The target is a bacterial protein annotated as a putative 4-hydroxy-4-methyl-2-oxoglutarate aldolase. Its binding site is a largely hydrophobic patch of helical surface, bordered by two glutamates and a lysine-rich loop.

Target sequence: MDKKTFDESYRPRLERLASTNIADALDSLGMNKFAYGINPMNKEAKKIIGRAVTVKITAAGMTKSKKHMCITSVAESEPGDVIVIDNGGRLDTNCWGGILTAGAKLAGVSGVVIDGVCRDVDEYDENDFPVYARGRVVATARGRLIEEGTNVMIQFQGVQVRPGDIVVADASGVVFIPIEIVDETITKAEQLLEKEEAMIADMKAGMGILEVDQKYNYERMLQK

Starting minibinder, 63 residues: MTEREKTKEEFKEKFLKFLKEKYGIEAEDLDESDDDYTFDTPYGFTMEQLELLANAYLKFKFQ

All structures and effects on binding described here come from computation, and none has been measured.

In the starting design, the binder's first helix lays Phe11, Phe15, Phe18 and Leu19 along the target helix that runs through Ile99 and Leu106, while binder Lys22 and Tyr23 reach the glutamates. The second helix covers target Ile71, Val74 and Ala75, with binder Phe60 against target Pro79. A long loop joins the two helices. Each variant is built on and compared with the parent sequence, the best design at that point.

Y23H changes a first-helix tyrosine that rests on target Ile99 and hydrogen-bonds to both the Ile99 backbone and Glu123. Predicted affinity is much higher, and the edit enters the parent sequence. His23 keeps the packing and the bond to Glu123 but gives up the backbone bond. Elsewhere, binder Phe18 gains contact with Ile99, and binder Gln63 loses a hydrogen bond to target Lys3. The smaller polar ring may let the helix settle better, even with fewer hydrogen bonds.

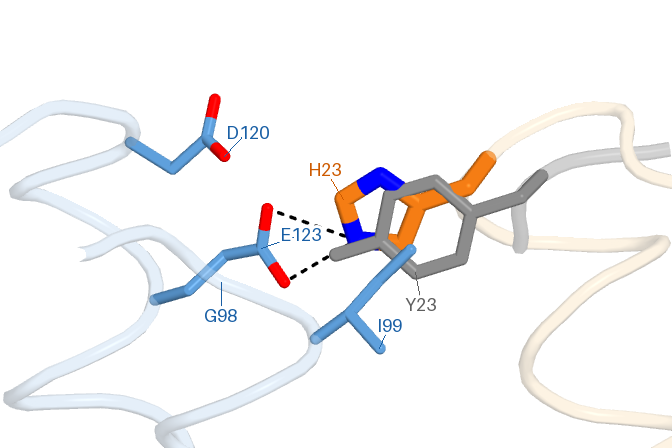
Y23H, with the old side chain in gray, the new one in orange, and target Gly98, Ile99, Asp120 and Glu123 in blue. These views use one predicted model apiece and draw its polar contacts as dashes; the discussion ignores those that don't recur across predictions.

H23M+Q49M+A56L replaces that histidine along with two second-helix residues, Gln49 on target Ile71 and Ala56 on target Val74. The variant has much lower predicted affinity. No reliable bound arrangement emerges, so its contacts are unknown. Methionine cannot reproduce the histidine's bond to Glu123, and leucine may crowd Val74, but the three effects cannot be separated.

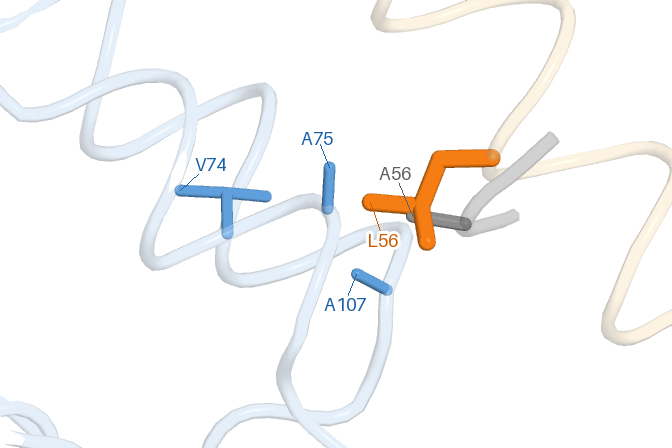
A56L beside target Val74, Ala75 and Ala107.

In F15L+Y37D, the phenylalanine being replaced spans target Ile99, Ala102, Gly103 and Leu106, while the loop tyrosine only brushes target Lys64 and Ser65. Predicted affinity is far lower, and the binder's placement becomes uncertain. Losing a broad ring over the small alanine and glycine is a plausible cause, although the loop edit may contribute.

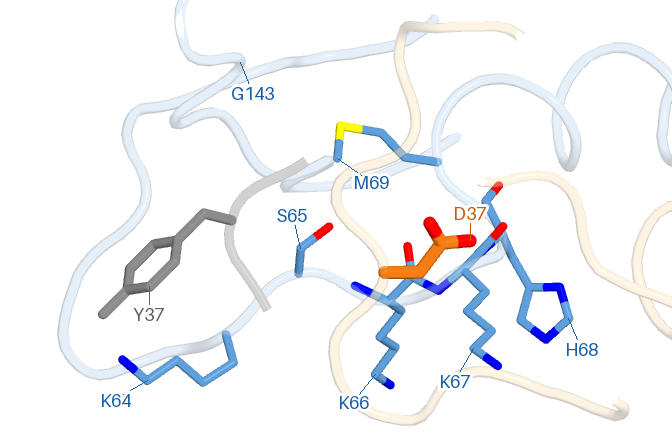
Y37D, laid onto the parent's pose, near target Lys64 through Met69 and Gly143.

F15I+L19F+D34H alters the same phenylalanine, together with Leu19, which lies against target Ile99, and loop Asp34, which meets target Lys67. Here predicted affinity is much lower, with no dependable model of the complex. A beta-branched residue at 15 and a bulkier one a turn away could spoil the first helix's fit.

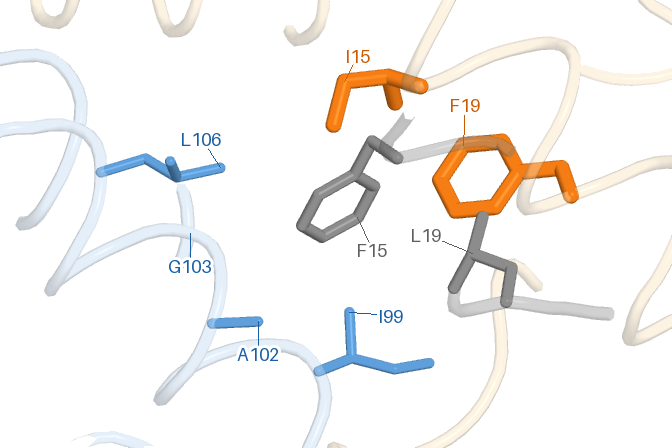
F15I and L19F facing target Ile99, Ala102, Gly103 and Leu106.

E32D shortens an acidic loop residue that has no persistent contact with the target. Predicted affinity is essentially unchanged, and the parent sequence keeps Glu32. The aspartate also makes no lasting contact, so a neutral result is reasonable for an edit that preserves charge away from the interface.

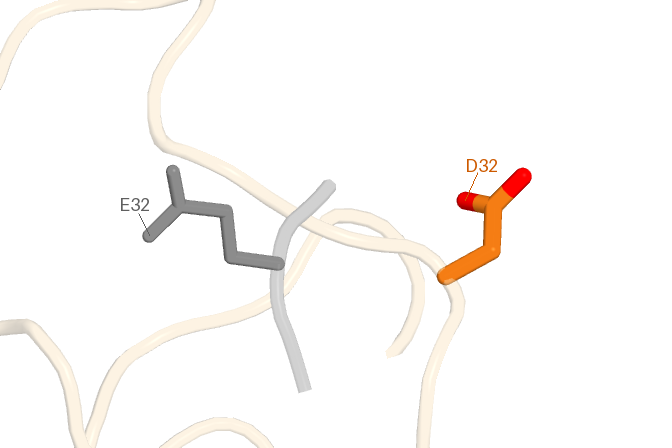
E32D, with the old binder laid onto the new pose and no target residue close enough to draw.

F11Y+K22R+D36I involves Phe11, which sits on target Leu106, and Lys22, which lies along target Glu123 and forms a salt bridge with Glu126. Loop Asp36 has no stable partner. Together the edits give much lower predicted affinity, and the binder cannot be placed with confidence. Two of them look conservative, yet an added hydroxyl may suit the leucine contact poorly, and arginine pairs with acids in a different geometry. The isoleucine could equally disturb the loop.

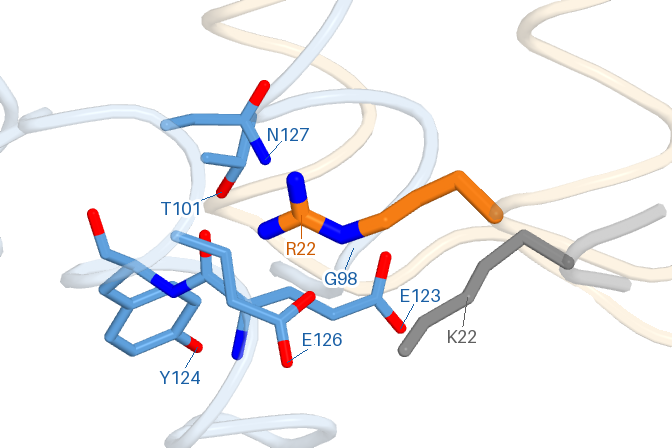
K22R, laid onto the parent's pose, near target Glu123, Tyr124, Glu126 and Asn127.

A56V edits only the alanine that faces target Val74. Predicted affinity is far lower, and no trustworthy pose results. Valine may be too bulky where the helices approach closely, and it also favors helix formation less than alanine does. Crowding would fit the earlier variant containing A56L as well.

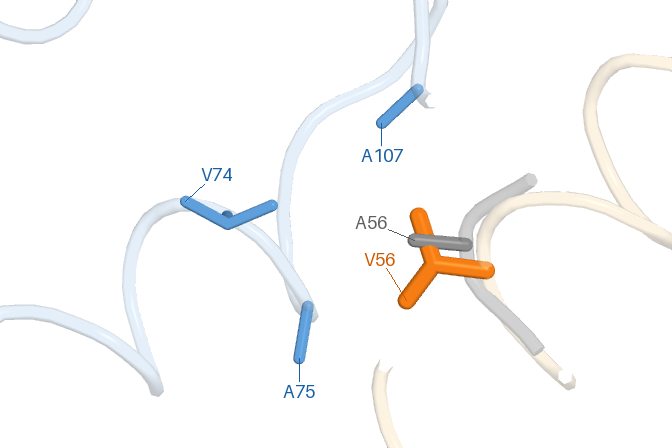
A56V opposite target Val74, Ala75 and Ala107.

F11A+A56S+F60L changes three packing residues: Phe11 on target Leu106, Ala56 on Val74, and Phe60 on Pro79, Ala107 and Gly108. The result is much lower predicted affinity, without a well-defined complex. Removing two rings probably sacrifices buried surface, while serine brings a hydroxyl to a nonpolar contact. The share of each is unknown.

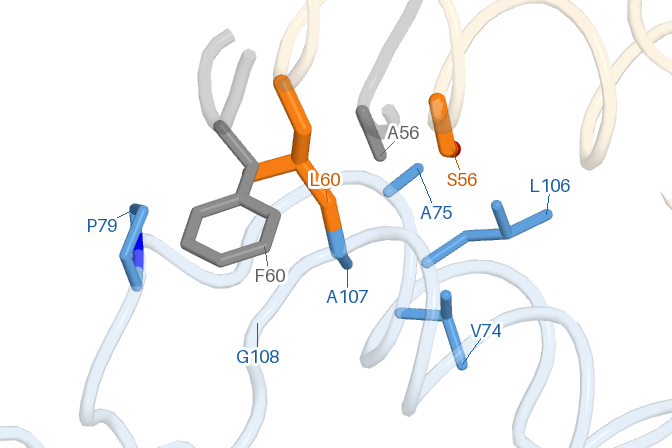
F60L and A56S with target Val74, Ala75, Pro79, Ala107 and Gly108.

L52S+F60V pairs another replacement of Phe60 with an edit to Leu52, which covers target Ala75. Predicted affinity is lower. Ser52 only grazes Ala75, and Val60 retains Pro79 and Ala107 but no longer reaches Gly108. Both shorter side chains appear to thin the second helix's hydrophobic cover.

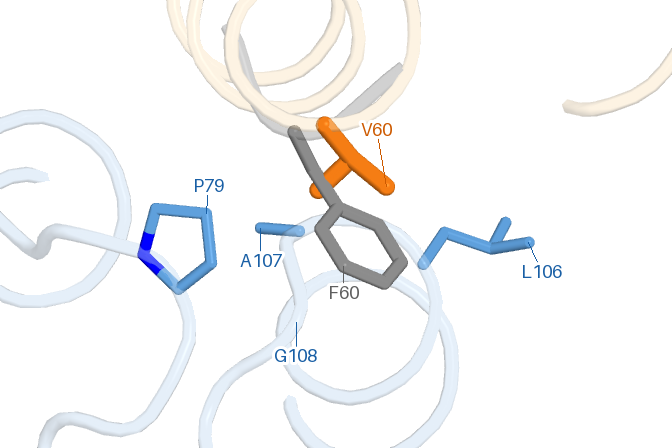
F60V near target Pro79, Leu106, Ala107 and Gly108.

K14F+D34H replaces a first-helix lysine that has no regular target contact and the loop aspartate beside target Lys67. Predicted affinity is higher, and both edits are carried forward. Phe14 joins the aromatic residues around target Leu106, while His34 makes no sustained contact. Binder Tyr37 gains a backbone-to-backbone hydrogen bond with target Ser65 and packs against His68. The benefit could come from fuller burial of Leu106, a better-seated loop, or both.

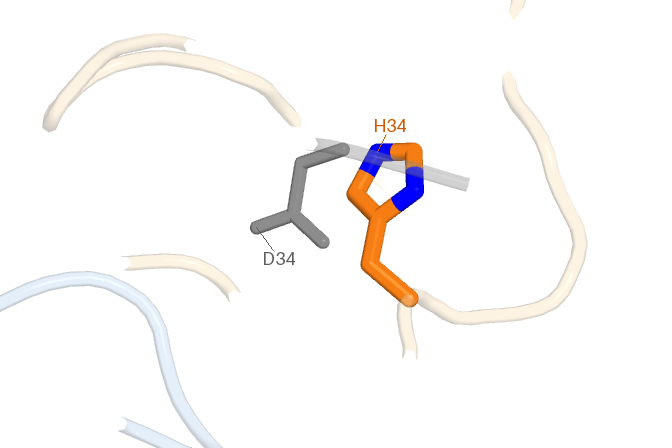
D34H, with the old binder laid onto the new pose and no target residue within drawing range.

D35F+F45M+L52V edits loop Asp35, in light contact with target Ser65 and Lys66; loop Phe45, against target Ile71 and Ile99; and Leu52, which now meets both Ile71 and Ala75. This combination has lower predicted affinity. Phe35 finds no steady partner, Met45 just skims Ile99, and Val52 keeps both contacts. Binder Asp36 also loses its packing on target Lys64, and Tyr37 its backbone bond to Ser65. Poorer cover of the two isoleucines and a looser loop are likely contributors.

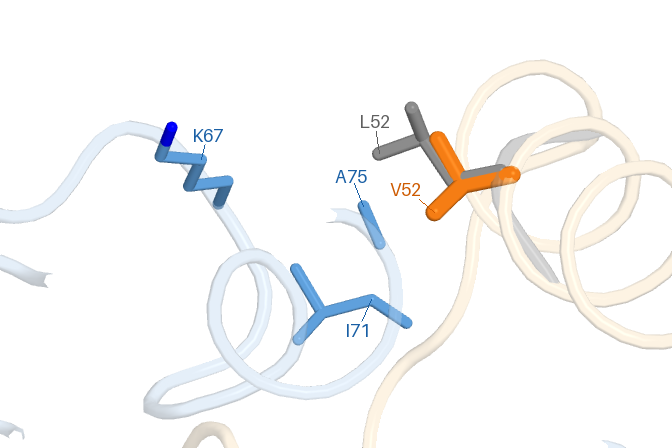
L52V beside target Lys67, Ile71 and Ala75.

F18M+Y37V+F60D exchanges three aromatics: Phe18 on target Ile99 and Ala102, Tyr37 along Ser65 through His68, and Phe60 at the Pro79 patch. Predicted affinity is much lower. Met18 keeps only a faint contact with Ala102, and Val37 merely brushes target Met69. Asp60 still meets Pro79 and Ala107, but puts a charge on a nonpolar surface. Binder Phe39 gains target Leu100, while Asp36 loses Lys64. The cost probably reflects poorer packing in several parts of the interface at once.

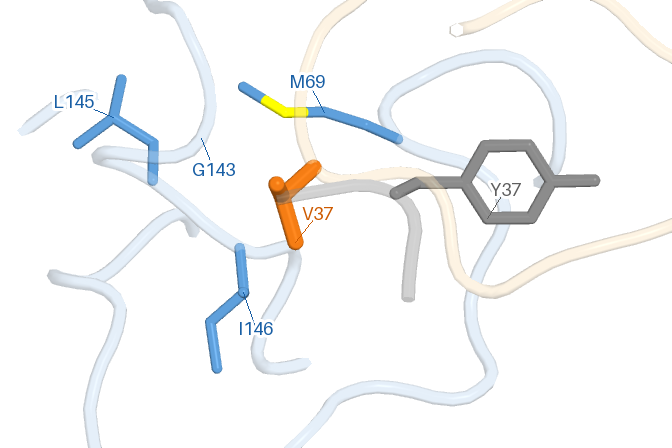
Y37V, with the old binder laid onto the new pose, near target Met69, Gly143, Leu145 and Ile146.

Y57L substitutes the second-helix tyrosine that leans on target Leu106. With this single edit, predicted affinity is far lower and the binding mode is unresolved. Hydrophobicity alone seems insufficient here. The tyrosine's reach or flat shape may be needed against Leu106, or to brace the binder's own helices.

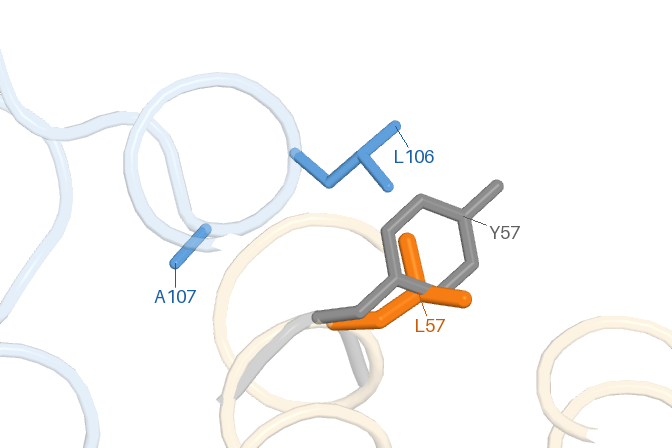
Y57L next to target Leu106 and Ala107.

L19D+Y43K changes the leucine on target Ile99 and a loop tyrosine that lightly contacts target Asn94, Arg119 and Thr140. Predicted affinity is much lower, and the modelled complex is too uncertain to interpret. An aspartate against isoleucine would be costly to bury, and the lysine might be repelled by Arg119. Either could contribute.

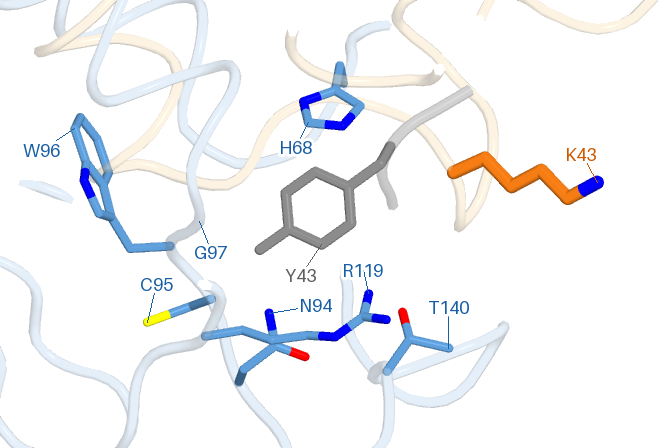
Y43K, laid onto the parent's pose, near target His68, Asn94, Trp96, Arg119 and Thr140.

P42A+Y43G+Q49S trims the same tyrosine, the neighboring Pro42 that grazes target Met69, and Gln49, which rests on target His68 and Ile71. Predicted affinity is higher, and all three edits join the parent sequence. Ala42 lightly touches Arg119 and Thr140, Gly43 has no consistent contact, and Ser49 only just reaches His68 and Ile71. Binder Leu52 gains packing against target Lys67. These contacts do not readily explain the gain, though smaller residues may allow a less strained loop.

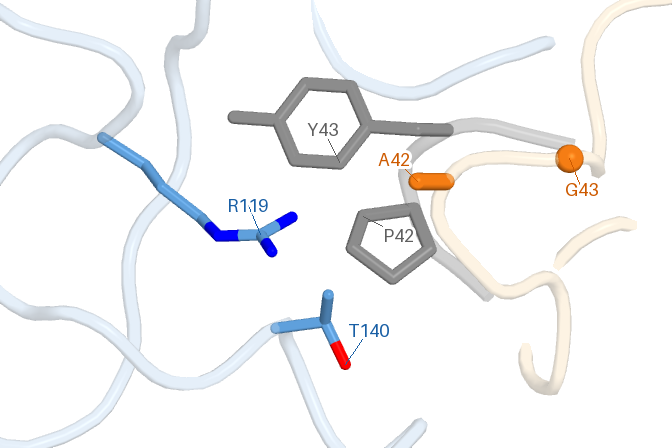
Y43G and P42A, with the old binder laid onto the new pose, near target Arg119 and Thr140.

F15Y+G44N adds a hydroxyl to the ring covering target Ile99, Ala102, Gly103 and Leu106, and a side chain to a loop glycine that skims target His68. Predicted affinity comes out lower, so neither edit is kept. Tyr15 hydrogen-bonds to the Ile99 backbone but packs only against Ala102 and Gly103. Asn44 forms a backbone-to-backbone bond with His68, and binder His23 gains target Gly98. Meanwhile binder Asp36 loses Lys64, and Tyr37 loses both Lys67 and its bond to Ser65. The new hydrogen bonds apparently do not repay the lost packing and loop contacts.

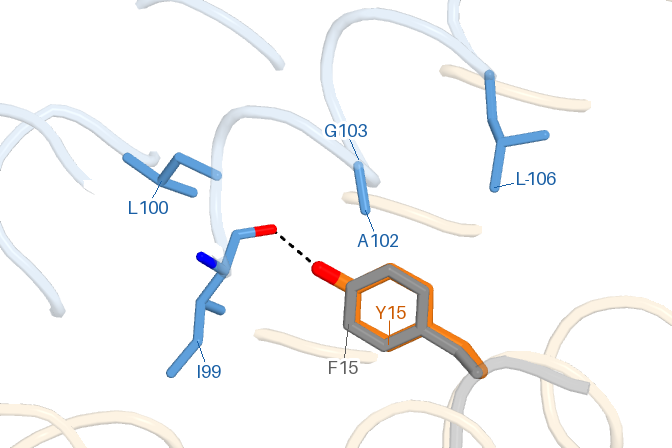
F15Y against target Ile99, Leu100, Ala102, Gly103 and Leu106.

The best design of the series carries K14F+Y23H+D34H+P42A+Y43G+Q49S. Its predicted affinity is much higher than that of the starting design, and its interface is modelled with confidence.

Final sequence: MTEREKTKEEFKEFFLKFLKEKHGIEAEDLDESHDDYTFDTAGGFTMESLELLANAYLKFKFQ

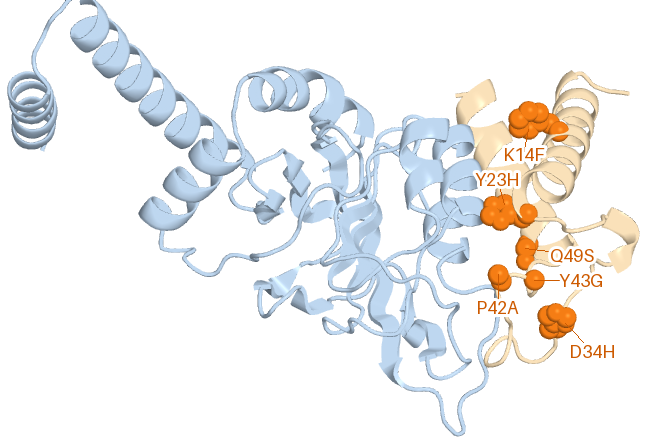
The whole final complex, with the target in pale blue, the binder in pale orange, and side chains that differ from the start as orange spheres.

The predictions favor a binder that covers the target helix from Ile99 to Leu106 with hydrophobic, mostly aromatic side chains. Binder Phe15 spans this stretch, Phe11, Phe14 and Tyr57 gather around Leu106, and Phe18, Leu19 and Phe45 cover Ile99. At the acidic edge, binder Lys22 pairs with target Glu126, and histidine is strongly preferred over tyrosine at position 23, next to Glu123. On the second helix, the favored pattern is Leu52 and Leu53 against target Ile71, a small Ala56 against Val74, and Phe60 at Pro79, with Lys59 bonding to the target backbone at Ala75 and Ser77. In the binder's loop, Asp36, Tyr37 and Thr38 hydrogen-bond to the backbone of target Ser65. Small residues at binder positions 42, 43 and 49 are favored as a group.

The clearest changes to avoid, each tested alone, are valine in place of Ala56 and leucine in place of Tyr57. With less certainty, because the evidence comes from combined edits, the predictions also disfavor shrinking the interface phenylalanines, placing charges on the hydrophobic patch, and trading packing for extra hydrogen bonds.